Engineer: The target is Protein FliT from Paraburkholderia: MTTEALTRAAQLTHEIHAAVLQRDWLRAETLIAERSPLLMSLKREQPPKALALIREIQTLDEQISAAARVGLDRLTEENVQARQRINSVSQYHAIGMLQR

The starting minibinder is: MSRKEIIEKMKAFIEFYEYFYNNDDDDAFSRFFGIDGDDDELKKRTKEHFMQLFIIFMVEMAKIMLEDYLKENEK

The two are predicted to dock like this:
Amino acid sequence: MTTEALTRAAQLTHEIHAAVLQRDWLRAETLIAERSPLLMSLKREQPPKALALIREIQTLDEQISAAARVGLDRLTEENVQARQRINSVSQYHAIGMLQR
Amino acid sequence: MSRKEIIEKMKAFIEFYEYFYNNDDDDAFSRFFGIDGDDDELKKRTKEHFMQLFIIFMVEMAKIMLEDYLKENEK
């Protein structure tokens, strides 16, 4: 809700980006889990400074997603099969449709 | 998608992720994803793959939520 929470979320997002670029997936996961409640607490009304922080987070998240996807595209056939199994078994039906 | 729906999806995936990684349920992980229990390299790659999918999912949900947020905020 507050600008302080968004400032922390932006800091975490920079760290997530750095971790992804270093292929430190466990650190990136930990940081995303820490960031999630800050983003979930956002309310509708925010000052203009908060909007700039939100746009900064969006830009970084695009770069994070792109970098993580490049890693996935380099998987062997065995990893492709594992990825398909993860997608088909749990994420579409049990957890509320991750890839919709 | 509403903000409430996005939050629910994020929470559900966090719970699913925690089941396999934070509770040391490695044998269940191998069984669930159909991995040979002795194939340590495939297990390692599948774990890394799952972490990457988690990161992508959480980031994409956040992007949707923030896009909706920006559209609702007028100056």

Every structure and binding outcome here is computed, not measured.

Is binding better after K9→F/M10→Y/A62→W/E72→D, or not? Binder K9 has no steady contact, M10 rests on target M40, A62 grazes target R35, L39 and D61, and E72 forms a salt bridge with target R44.

Analyst: Not better; it's predicted to be worse. F9 reaches target S90 and W62 meets S36, L39 and M40, but Y10 leaves target M40 and the shorter D72 loses its bridge. The two bulky rings may disturb the fit around target M40.

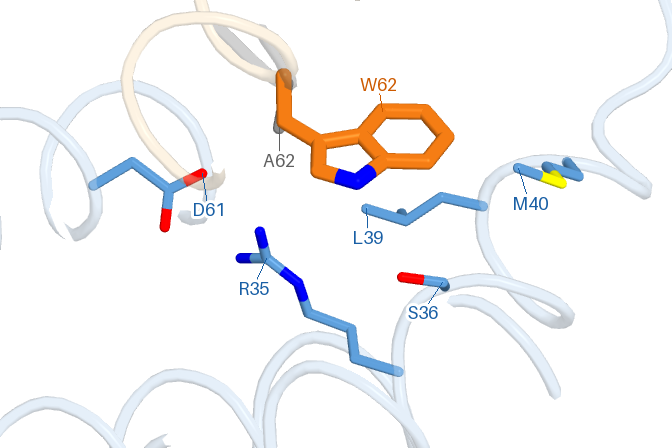
A62→W near target S36, L39 and M40, with the old side chain gray, the new one orange and target residues blue. In every panel, a dashed line is a polar contact in that particular model; a bond that most other predictions lack is treated as absent in the text.

Engineer: If we swap in F13→L/R45→K/H49→K/K63→R, does the binder hold on any differently? F13 touches target I95, R45 pairs with target E78, H49 lies against target L72, L75 and R83, and K63 against target D61 and E62.

Analyst: Not really; the prediction is about the same. L13 shifts to target I86 and V89, R63 hydrogen-bonds to the backbone of target Q58, and K49 takes over the E78 bridge from position 45. Gains and losses seem to cancel.

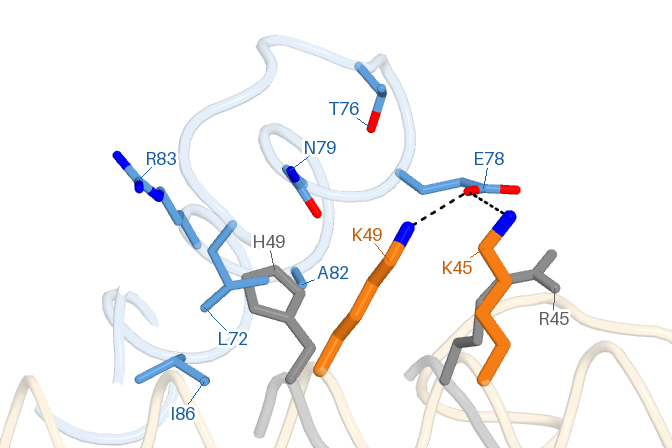
H49→K and R45→K near target L72, E78 and R83.

Engineer: Does I14→E/Q52→I/A62→I/M65→L strengthen binding? I14 and A62 only skim the target, Q52 sits on target W25 and L72, and M65 on target L39.

Analyst: Yes, it strengthens predicted binding, so this becomes the parent. E14 hydrogen-bonds to target S36, I52 adds target A68, and I62 settles on target L39 as L65 draws back. Isoleucine plausibly suits these nonpolar patches, though no change is tested alone.

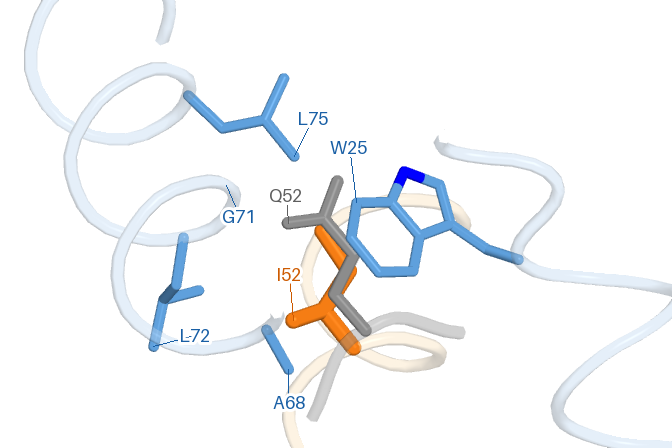
Q52→I among target W25, A68 and L72.

Engineer: I'm planning to introduce E5→D/E8→N/E14→I/E72→Y. E5 and E8 have no lasting contacts, E14 bonds to target S36, and E72 pairs with target R44. What happens to binding?

Analyst: Predicted binding stays put, as does the parent. D5, N8 and I14 sit free, so the bond to target S36 looks dispensable. Y72 lies against target R44 and E45, while binder D68 picks up the R44 bridge, perhaps compensating.

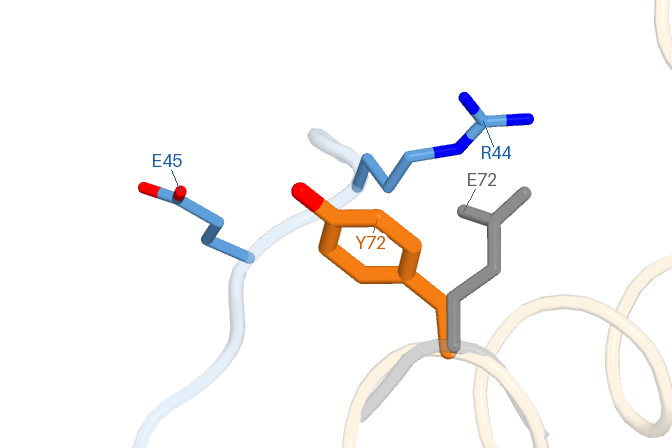
E72→Y beside target R44 and E45.

Engineer: Consider I7→A/F33→L/L70→E/E72→D. I7 touches target M40, F33 covers target R85, I86 and V89, L70 meets target I54 and R55, and E72 bridges to target R44. Does it raise, lower, or preserve binding?

Analyst: It lowers it, in the model. E70 pairs with target R55 and D72 keeps the R44 bridge, but A7 hardly reaches target M40 and L33 loses its contacts. The new charge pair apparently can't repay the lost nonpolar contact.

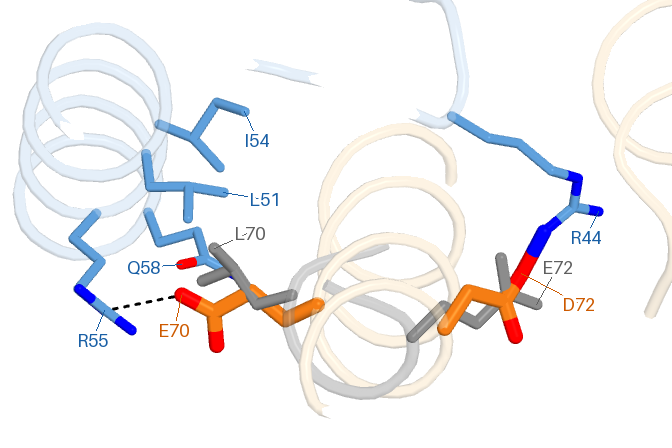
L70→E and E72→D near target R44, I54 and R55.

Engineer: Is binding better after F13→I/M51→L/F54→E/L66→W? In this parent F13 is free, M51 touches target W25 and L26, F54 target E29, and L66 target I54, I57 and Q58.

Analyst: No, it's computed to be worse. I13 stays free and L51 adds target E29, but E54 puts a negative charge beside that same glutamate. W66 swings toward target L42, R44 and Q46. Repulsion and the abandoned leucine site are both plausible causes.

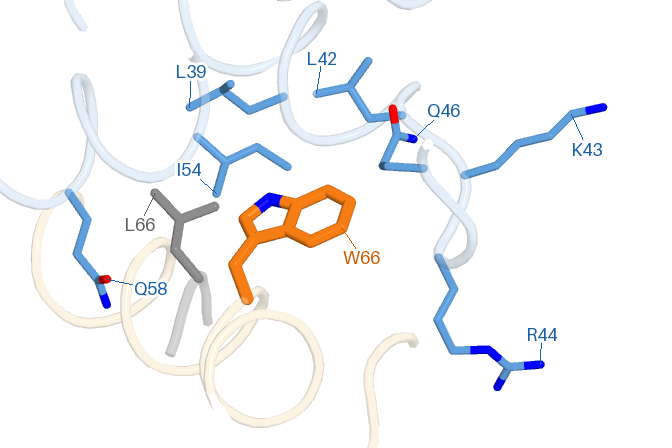
L66→W near target L42, R44, Q46 and I54.

Engineer: With H49→D/Y69→I, does the binder hold on differently? H49 touches target L72 and R83. Y69 spans target L42, K43, R44, Q46 and I54, bonding to the K43 backbone.

Analyst: Yes, it's predicted to hold on better, and both changes carry forward. D49 keeps only target L72, and I69 keeps target L42, R44 and Q46. Binder D68, E72 and N73 gain contacts with target R44 or E45, so the smaller isoleucine may let the helix end sit closer, though D49 could also contribute.

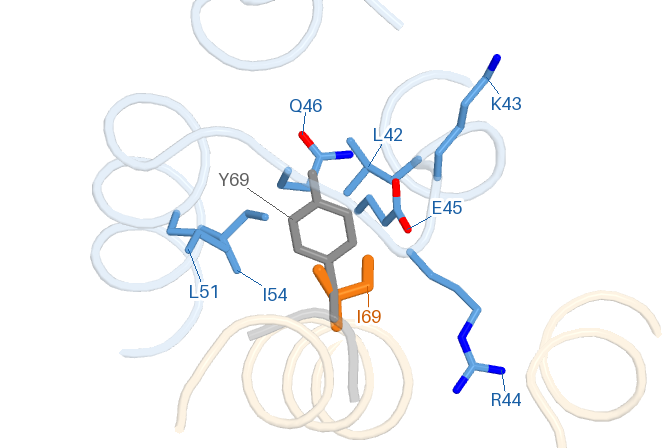
Y69→I beside target L42, R44 and Q46.

Engineer: Does K9→A/D26→P strengthen binding? Neither binder residue has a steady contact.

Analyst: No, expected binding stays about the same, and the parent stands. A9 and P26 don't engage the target either, which probably explains it.

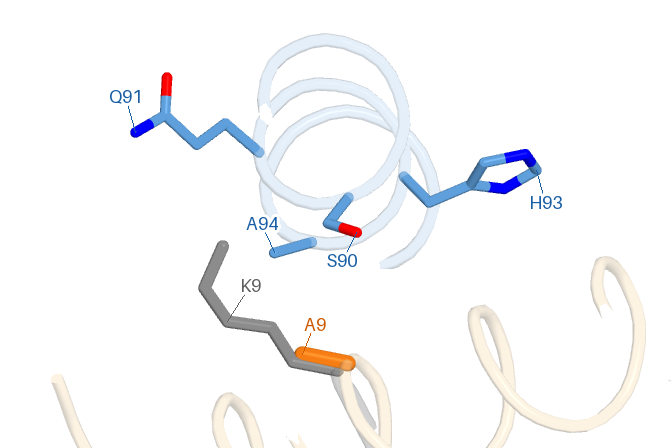
K9→A with target S90, Q91, H93 and A94.

Engineer: What happens if I introduce Y21→K/R45→K/D49→M/M51→A? Y21 is free, R45 touches target N79 and bonds to the G71 backbone, D49 meets target L72, and M51 covers target W25, L26 and E29.

Analyst: Predicted binding increases, making this the parent. K21 forms a salt bridge with target E29, and M49 spreads across target L72, L75, T76 and A82. K45 keeps target N79, and A51 keeps target W25 and E29. A complementary charge and a flexible hydrophobic chain on a largely nonpolar patch are likely contributors.

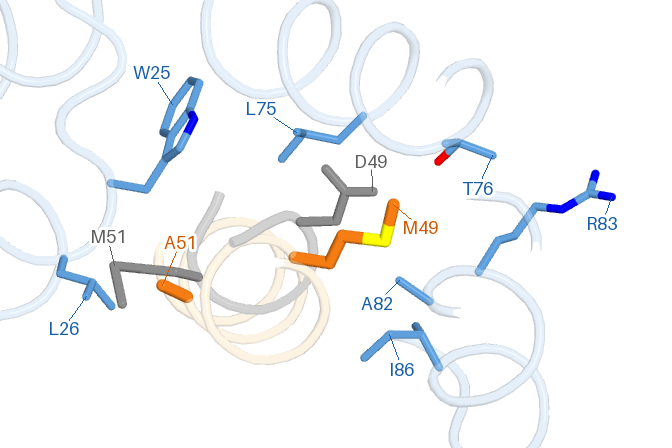
D49→M and M51→A near target W25, L75, T76 and A82.

Engineer: Consider E15→W/I35→Q/I52→W/F54→Y. E15 is free, I35 touches target R85, I52 target W25, A68 and L72, and F54 target E29, I32 and A33. Is binding raised, lowered, or preserved?

Analyst: Lowered, by prediction. W15 stays free, Q35 leaves target R85, and Y54 loses target A33. W52 reaches further, to target V20, R23 and G71, but its bulk may shift the binder, since binder F13, F32 and F33 lose contacts with target A94, V89 and R85.

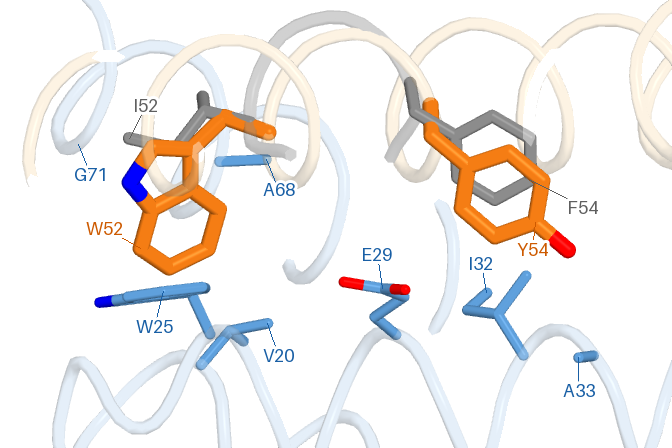
I52→W and F54→Y near target W25, E29, I32 and A68.

Engineer: Is binding better after M49→K/I56→T/L66→I/E67→I? M49 covers target L72, L75, T76 and A82, I56 target A68 and R69, and L66 target I54, I57 and Q58. E67 brushes target Q58.

Analyst: No, the prediction is worse. I66 and I67 keep the old contacts, but K49 gives up target T76 and A82, and T56 only grazes target A68. Lost hydrophobic coverage is a reasonable explanation. Lysine at 49 seemed harmless earlier, but there it replaced histidine.

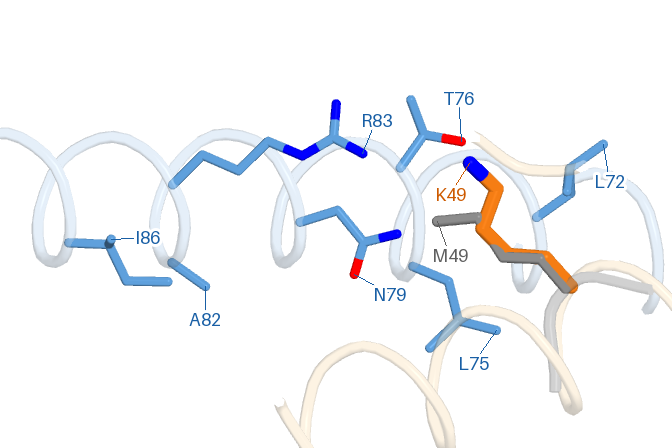
M49→K near target L72, L75, T76 and A82.

Engineer: If we swap in D24→L/M58→Y, does the hold change? D24 is a loop residue with no steady contact, and M58 rests on target I32.

Analyst: Yes, the modelled hold weakens sharply. L24 stays free, while Y58 keeps target I32 and adds a hydrogen bond to target S36. The ring may crowd the interface, or the loop may need its aspartate. The three binder phenylalanines slip again, but that recurs with unrelated changes, so the contacts don't explain the size of the drop.

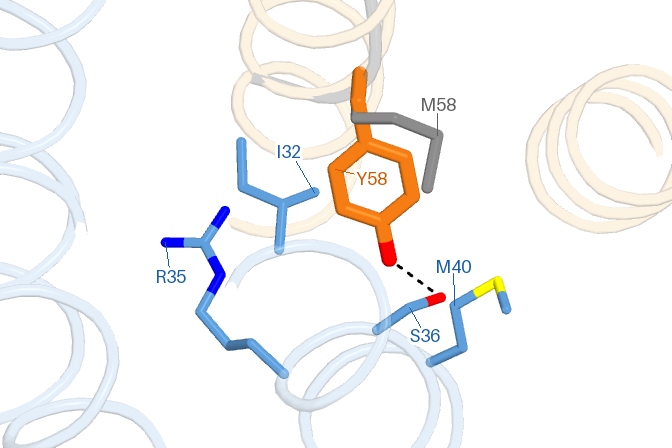
M58→Y beside target I32 and S36.

Engineer: Does F54→N/D68→S/I69→S/N73→E strengthen binding? F54 covers target E29, I32 and A33, D68 pairs with target R44, and I69 touches target L42, R44 and Q46. N73 bonds to the backbone of target R44 and Q46.

Analyst: No, predicted binding gets weaker. N54 hydrogen-bonds to target E29, and S69 to the backbone of target K43 and R44. But S68 loses the bridge and E73 keeps only target L51. The new bonds probably can't replace the lost ones plus the nonpolar surface.

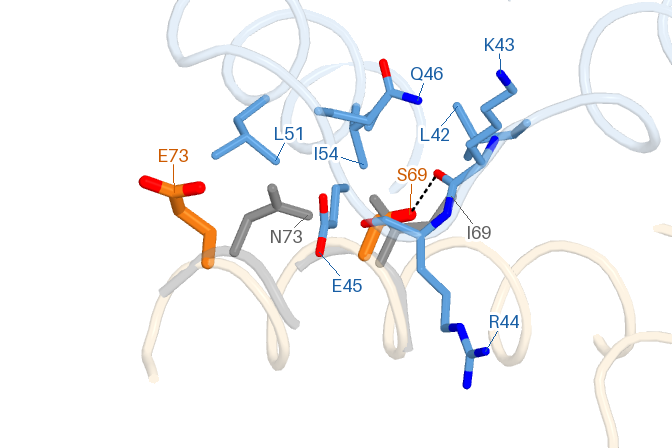
I69→S and N73→E near target K43, R44 and L51.

Engineer: I'm planning K11→Q/K21→P/I35→V/K45→R. K11 touches target M40, K21 pairs with target E29, I35 meets target R85, and K45 target N79. What happens?

Analyst: Computed binding decreases steeply. Q11 keeps its contact and R45 bonds to the backbone of target E78, but P21 and V35 lose theirs. Proline is a natural suspect, since it removes the salt bridge and can distort the binder's first helix.

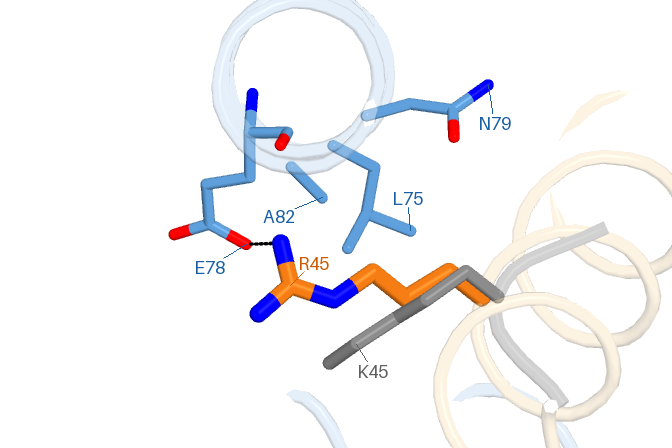
K45→R near target E78 and N79.

Engineer: Consider T46→W/I69→D. T46 touches target I86, and I69 target L42, R44 and Q46. Does it raise, lower, or preserve binding?

Analyst: It lowers predicted binding greatly. W46 leaves target I86 and just skims target N79, while D69 hardly meets target L42 or R44. Tryptophan may not fit, and aspartate is poorly suited to a site where nonpolar isoleucine and aromatic tyrosine both make contact.

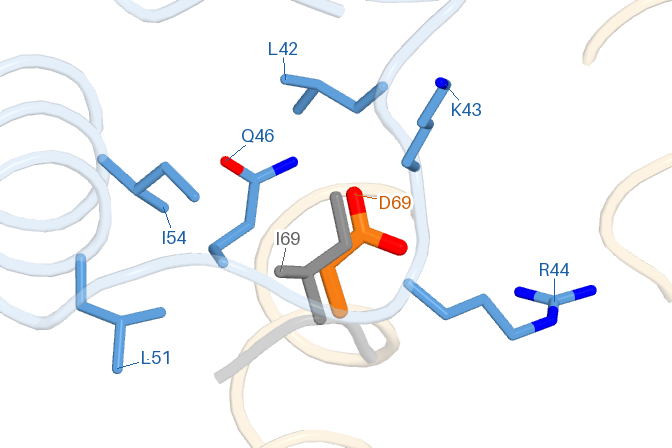
I69→D near target L42, R44 and Q46.

Engineer: Is binding better after K21→Q/F32→L/E60→Y/L66→F? K21 pairs with target E29, F32 touches target V89, and E60 bonds to target S65 and pairs with R69. L66 sits on target I54, I57 and Q58.

Analyst: No, it's predicted to be far worse. F66 adds target L39, but Q21 only brushes target E29, and L32 and Y60 lose their contacts. Removing both salt bridges and the phenylalanine's contact likely outweighs that gain.

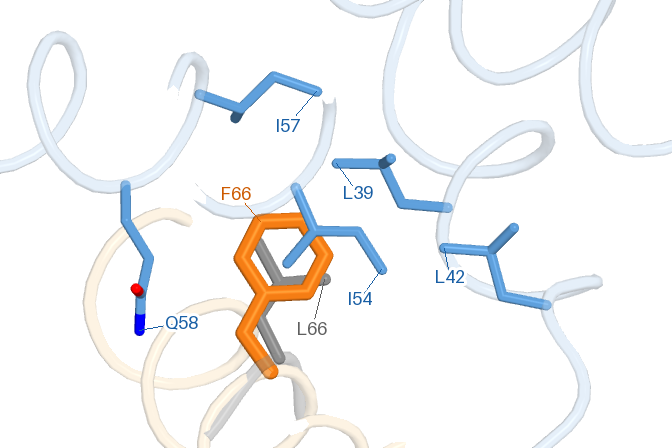
L66→F among target L39, I54, I57 and Q58.

Engineer: Which design comes out best overall?

Analyst: The current parent, predicted to bind far better than the start, with a confidently modelled interface. It carries I14→E/Y21→K/R45→K/H49→M/M51→A/Q52→I/A62→I/M65→L/Y69→I, and its sequence is: MSRKEIIEKMKAFEEFYEYFKNNDDDDAFSRFFGIDGDDDELKKKTKEMFAILFIIFMVEMIKILLEDILKENEK

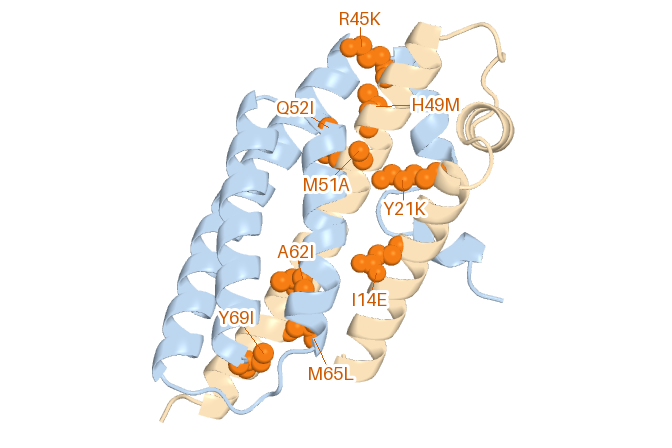
The whole final complex, with the target pale blue, the binder pale orange and side chains that differ from the start as orange spheres.

Engineer: What does this target want from a binder?

Analyst: The predictions favor moderately sized hydrophobic side chains along the binder's third helix. M49, I52 and I56 cover the target's W25, A68, L72 and L75 surface. F54 and M58 meet target I32, I62 meets target L39, L66 and L70 meet target I54, and I69 lies beside target L42. Elsewhere, they favor keeping binder I7 and M10 on target M40, and F32 and F33 on target V89.

Around these, they favor complementary charges: binder K21 for target E29, E60 for target R69, and D68 for target R44, with binder N73 bonding to the target backbone.

They disfavor large rings at binder positions 46, 52, 58, 62 and 66, polar replacements at 54, 56 and 69, proline at 21, and acid facing target E29. Every variant combines changes, so these preferences are inferences rather than isolated effects.